# Designing a helical minibinder for ribosome-binding factor A

A surface that mixes greasy side chains, exposed backbone and charges poses a problem of matching: a binder has to cover the nonpolar patches without stranding polar groups beneath it. The site considered here, on ribosome-binding factor A from Nitrospirota, spreads these features over helices, strands and loops.

Target sequence: MQPFKRSTRVSDLIRQEVSEAILYKLKDPRLGFITVTEVDMPDDLKLARVYISVLDRETKDVTLEILNKASSFIRKEIGRHLKLRTVPKIEFFNDNAIDYGMKMDALIDNVTERHNE

Starting binder, a two-helix protein of 68 residues: SIEEIEKLLKKIKKIYEDFLKEAPAQKEKYVELNGEDSKKEILEKYIKHKKELEDIIKKLEEALKILQ

All structures are computer models, and the binding outcomes are predictions drawn from them, not measurements. Each design is built from and compared with the best one so far, called the template.

## 1. His49→Phe

For this binder, His49→Phe is predicted to help binding. In the second helix, histidine rests against the target's Leu55, whereas phenylalanine reaches both Leu55 and Ile98. A wholly nonpolar ring probably suits these aliphatic neighbors better than a polar imidazole. This design becomes the template.

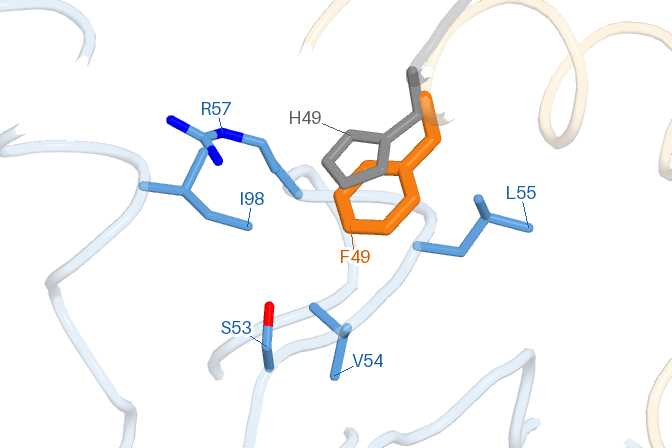
His49→Phe beside target Leu55 and Ile98, with the old side chain in gray, the new one in orange and target residues in blue. Throughout, dashed lines are the polar contacts of just the one model drawn; some don't hold up in repeat predictions, and the text doesn't count them.

## 2. Ile12→Val + Glu22→Met

The Ile12→Val + Glu22→Met variant is predicted to bind about as well as the template. Both positions lie in the first helix. Valine, one carbon shorter, gives up the isoleucine's contacts with target Ala97 and Ile98. Methionine, like the glutamate before it, only grazes the target. The replacements could be individually harmless or could offset each other, and neither is kept.

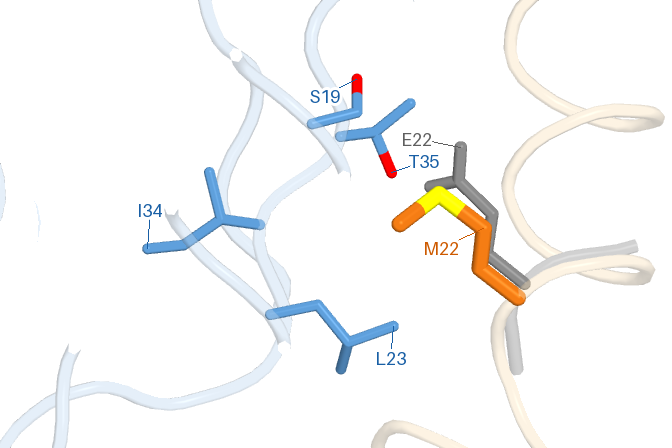
Glu22→Met near target Ser19, Leu23, Ile34 and Thr35.

## 3. Phe49→His + Lys59→Arg

The predicted effect of Phe49→His + Lys59→Arg on binding is strongly detrimental. His49 touches target Phe33 and Leu55 but no longer Ile98. Further along the second helix, Arg59 keeps the lysine's salt bridge to target Asp109 and loses its packing against Asp105. Design 1 makes the histidine the likelier cause, although this pairing cannot separate the two. Both are dropped.

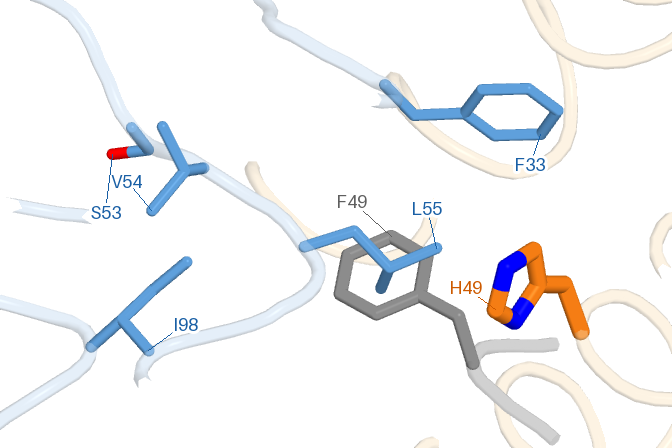
Phe49→His among target Phe33, Leu55 and Ile98.

## 4. Gln26→Tyr + Lys59→Arg

Gln26→Tyr + Lys59→Arg is expected to help binding. In the first helix, Gln26 lies against target Leu23 and Phe33 and hydrogen-bonds to the backbone of Ile34. Tyrosine preserves all of this and adds packing against Gly32 and Ile34, plausibly because its broad ring covers more surface while still carrying a polar tip. Arg59 forms a salt bridge with target Asp105, where lysine paired with Asp109. The gain belongs to the pair, and both enter the template.

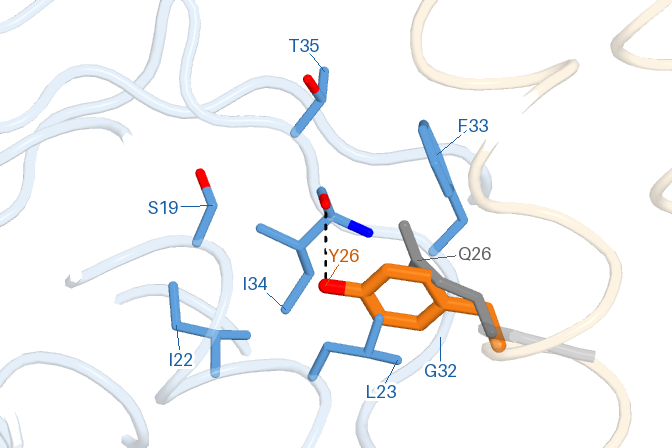
Gln26→Tyr with target Leu23, Gly32, Phe33 and Ile34.

## 5. Ile15→Thr

For Ile15→Thr, the predicted result is a loss in binding relative to the template. The isoleucine, in the first helix, sits against target Thr35, Thr37 and Ile98, which threonine merely brushes. The smaller, more polar side chain seems to leave this patch poorly covered, so Ile15 stays.

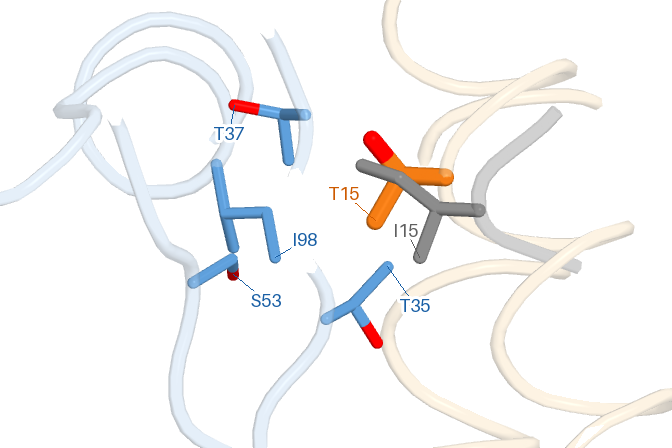
Ile15→Thr facing target Thr35, Thr37, Ser53 and Ile98.

## 6. Ile47→Glu

The effect of Ile47→Glu on computed binding is neutral. Neither side chain at this second-helix position makes lasting contact with the target, which is probably why a new charge is tolerated. The template is unchanged.

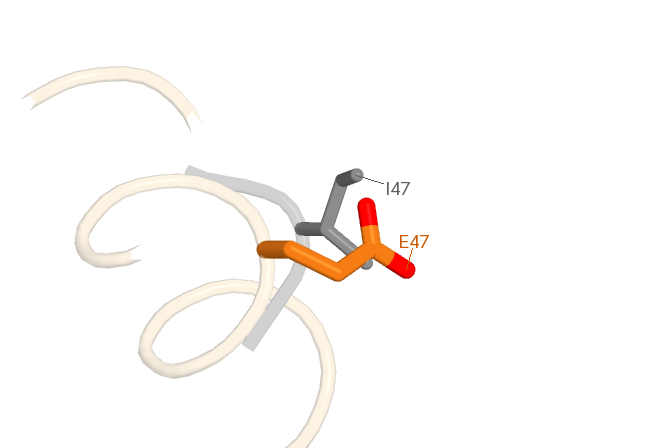
Ile47→Glu, with no target residue near enough to draw.

## 7. Ile15→Arg + Glu22→Asn

For this binder, Ile15→Arg + Glu22→Asn is predicted to hinder binding severely. Arg15 keeps contact with target Thr37 and Ile98, loses Thr35 and forms a salt bridge with Asp95. Meanwhile the binder's Lys11 loses its bridges to both Asp95 and Glu38, so the arginine may be displacing an existing partner. Position 22 remains at the margin. Neither replacement is isolated or kept, but the result agrees with design 5 in suggesting that position 15 prefers a nonpolar residue.

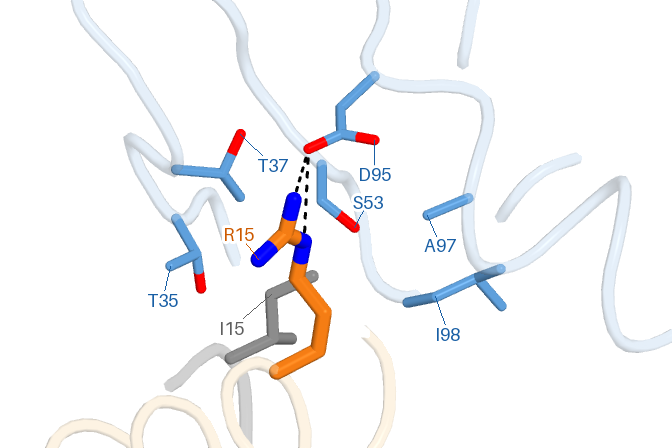
Ile15→Arg near target Thr37, Asp95 and Ile98.

## 8. Leu33→Phe

The Leu33→Phe variant falls below the template in predicted binding. Late in the first helix, leucine fits against Lys27 and Pro29 in a target loop. Phenylalanine touches only Pro29, and the binder's neighboring Asn34 loses both its packing and its backbone hydrogen bond to that proline. The rigid ring apparently fits the loop less well, and leucine is retained.

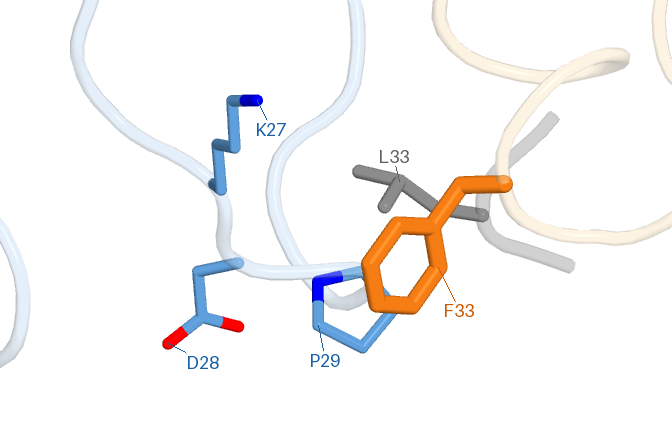
Leu33→Phe beside target Lys27, Asp28 and Pro29.

## 9. Lys27→Met

The modeled effect of Lys27→Met on binding is favorable. The lysine, in the binder's first helix, has no stable contact in the template, while methionine settles against target Phe33. Binder Ala23 also gains contact with that ring, and binder Phe19 with target Leu55. An uncharged, flexible side chain likely helps enclose the aromatic group. Met27 joins the template.

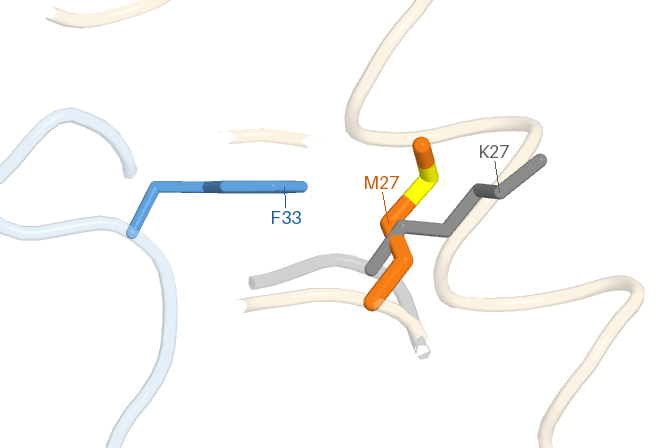
Lys27→Met next to target Phe33.

## 10. Ser1→Leu + Asn34→Gln

Ser1→Leu + Asn34→Gln is predicted to hinder binding greatly. At the binder's N-terminus, leucine packs against target Val111, which serine hardly reaches. In the first helix, Gln34 loses the asparagine's hydrogen bond to the backbone of target Pro29, and binder Leu33 loses contact with Asp28 and Pro29. The extra methylene may put the amide out of position, though the first replacement could also contribute. Neither is carried forward.

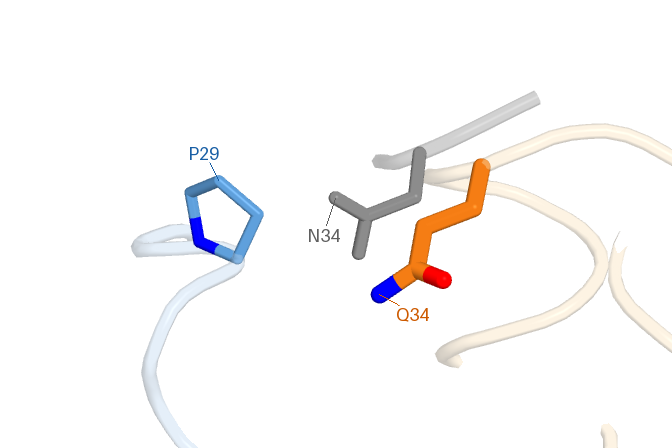
Asn34→Gln beside target Pro29.

## 11. Tyr46→Ile

For Tyr46→Ile, the prediction is a large loss in binding relative to the template. Tyrosine extends from the second helix to target Phe33, whereas isoleucine only skims Leu55. Binder Ala23 loses its contact with Phe33 as well. A short, branched side chain probably cannot supply the reach or flat face of the ring, so Tyr46 remains.

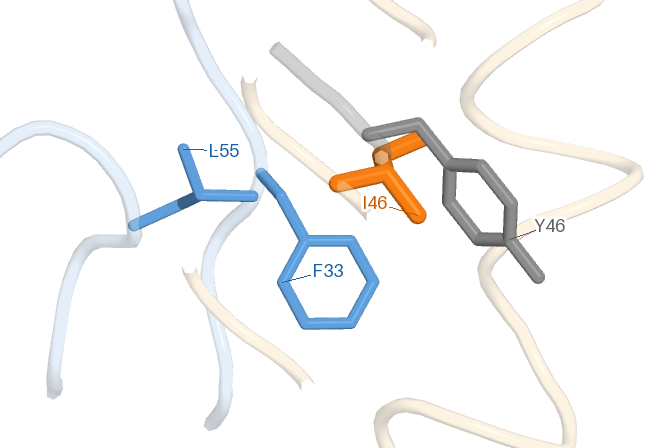
Tyr46→Ile near target Phe33 and Leu55.

## 12. Glu22→Arg + Phe49→His

The computed effect of Glu22→Arg + Phe49→His on binding is sharply detrimental. Arginine, like glutamate, makes only glancing contacts at position 22. The template's Phe49 spans target Phe33, Leu55 and Asp56, and histidine retains just Leu55. This fits the preference seen in design 1, although the charge reversal may add to the loss. The pair is set aside.

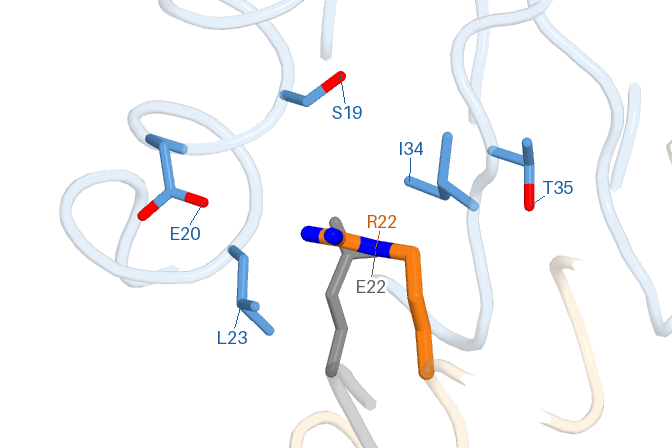
Glu22→Arg near target Ser19, Glu20 and Leu23.

## 13. Tyr26→Gln

For this binder, Tyr26→Gln is expected to hinder binding by a wide margin. Glutamine keeps the hydrogen bond to the backbone of target Ile34 and the contact with Phe33, but gives up packing against Leu23, Gly32 and Ile34. This single reversal supports a real contribution from the tyrosine in design 4, probably through the surface its ring covers. Tyr26 stays.

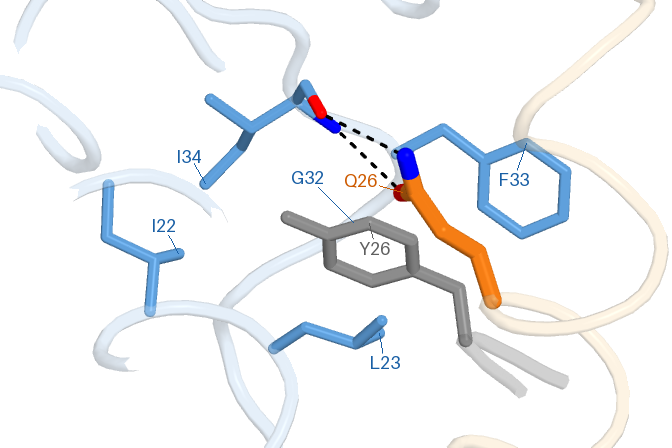
Tyr26→Gln with target Leu23, Gly32, Phe33 and Ile34.

## 14. Phe49→Tyr

The Phe49→Tyr variant falls far short of the template in predicted binding. Tyrosine keeps target Leu55 but loses Phe33 and Asp56. Since histidine also fares worse than phenylalanine here, aromatic character alone seems insufficient, and the site appears to disfavor polar atoms on the ring. Phe49 is retained.

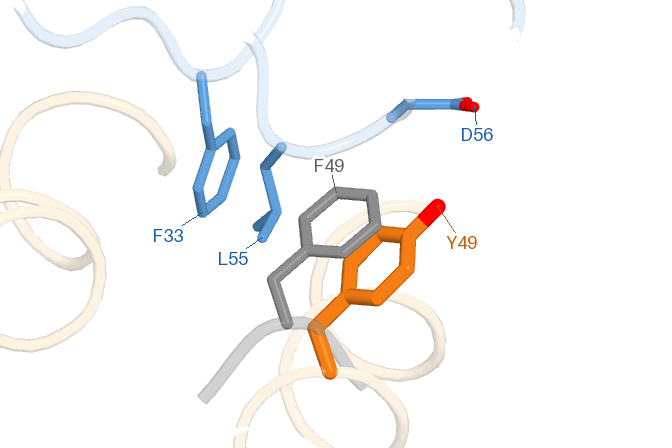
Phe49→Tyr beside target Phe33, Leu55 and Asp56.

## 15. Ile2→His

The predicted effect of Ile2→His on binding is strongly detrimental. Neither residue, at the start of the first helix, holds a contact with the target, so local contacts do not explain the result. Distant parts of the interface shift: binder Phe19 gains target Ile34 and Thr35, while binder Ala25 loses target Tyr24 and Met27 loses Phe33. The template keeps Ile2.

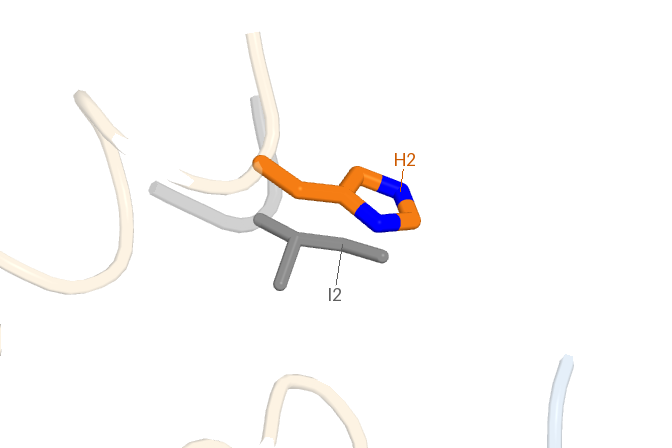
Ile2→His, with the old binder overlaid on the new pose and no target residue near enough to draw.

## 16. Arg59→Asp + Leu60→Ile

Arg59→Asp + Leu60→Ile is predicted to hinder binding markedly. In the template, both second-helix residues pack against target Met104, and both replacements lose that contact. Asp59 places a negative charge near target Asp105, and Ile60 only grazes Ile108. Repulsion and poorer packing are both plausible causes that cannot be separated here. Neither replacement is kept.

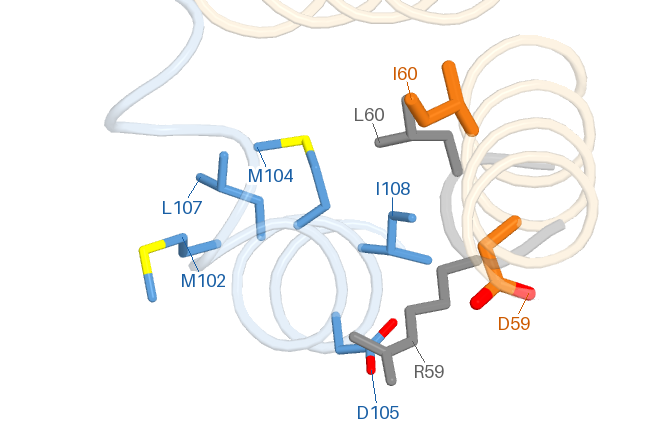
Arg59→Asp + Leu60→Ile near target Met104, Asp105 and Ile108.

## 17. Leu60→His

For Leu60→His, modeled binding shows a loss relative to the template. Histidine touches target Gly101 and Ile108 in addition to the leucine's partner, Met104. The wider contact may fail to pay because it sets a polar ring against a nonpolar helix face. Leu60 remains.

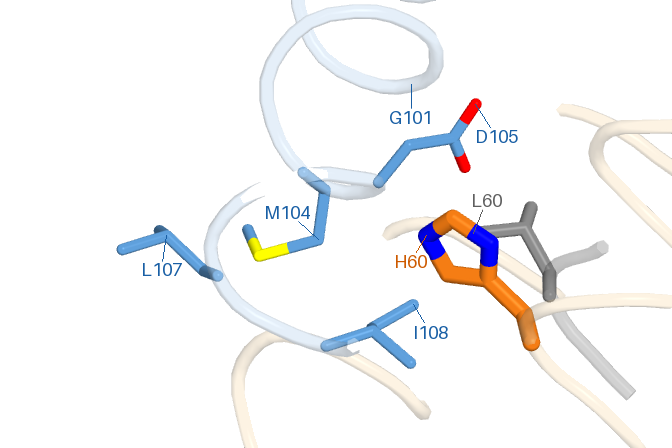
Leu60→His against target Gly101, Met104 and Ile108.

## 18. Ile2→Val

The effect of Ile2→Val on predicted binding is heavily unfavorable. Valine also has no stable target contact, leaving this result unexplained. Binder Phe19 and Ala25 shift as they do with histidine at this position, and the same Phe19 shift accompanies designs 13 and 16. The template's modeled pose may therefore be easily disturbed, which calls for caution in reading each large loss as local chemistry. The replacement is dropped.

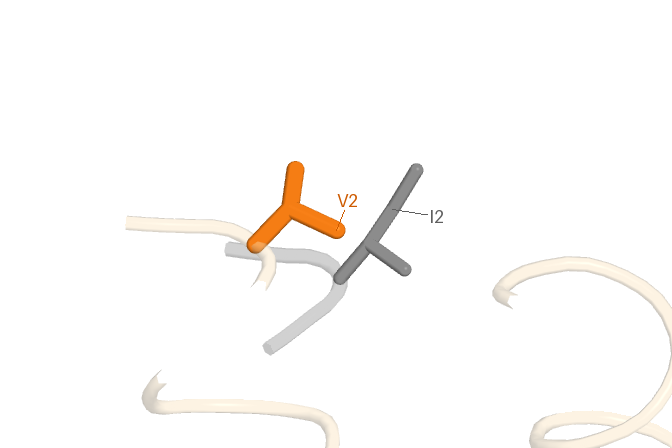
Ile2→Val, with the old binder overlaid on the new pose and no target residue near enough to draw.

## The resulting binder

The best overall is design 9, which carries Gln26→Tyr + Lys27→Met + His49→Phe + Lys59→Arg. It is predicted to bind far better than the starting binder, and its interface is modeled with confidence.

Final sequence: SIEEIEKLLKKIKKIYEDFLKEAPAYMEKYVELNGEDSKKEILEKYIKFKKELEDIIKRLEEALKILQ

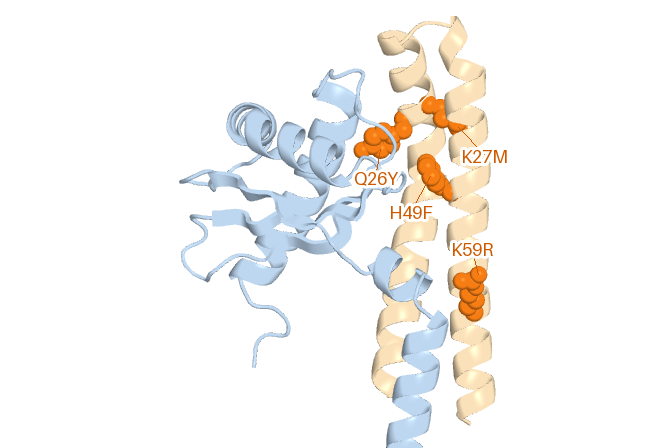
The final complex, with the target in pale blue, the binder in pale orange and side chains that differ from the start as orange spheres.

## What this target wants

The predictions favor a nonpolar enclosure around target Phe33 and Leu55. On the binder, this means phenylalanine at 49, tyrosines at 26 and 46, and methionine at 27, with Phe19 alongside. Tyr26 combines broad packing with a hydrogen bond to the backbone of target Ile34.

Around this center, the models prefer aliphatic side chains: Ile15 against target Thr37 and Ile98, Leu33 against the loop holding Pro29, and Leu60 against Met104. The polar contacts that appear worth preserving run from binder Asn34 to the backbone of target Pro29 and from binder Lys11 to target Glu38 and Asp95. The evidence for these is indirect, and the benefit of arginine over lysine at 59 is unresolved.

The predictions argue against polar rings at binder positions 49 and 60, a polar residue at 15, a bulky ring at 33, giving up the rings at 26 or 46, and probably an acid at 59, near target Asp105. Position 47 tolerates a charge, but lying outside the interface does not guarantee tolerance: Ile2 is favored over both alternatives tried, for reasons the contacts do not reveal.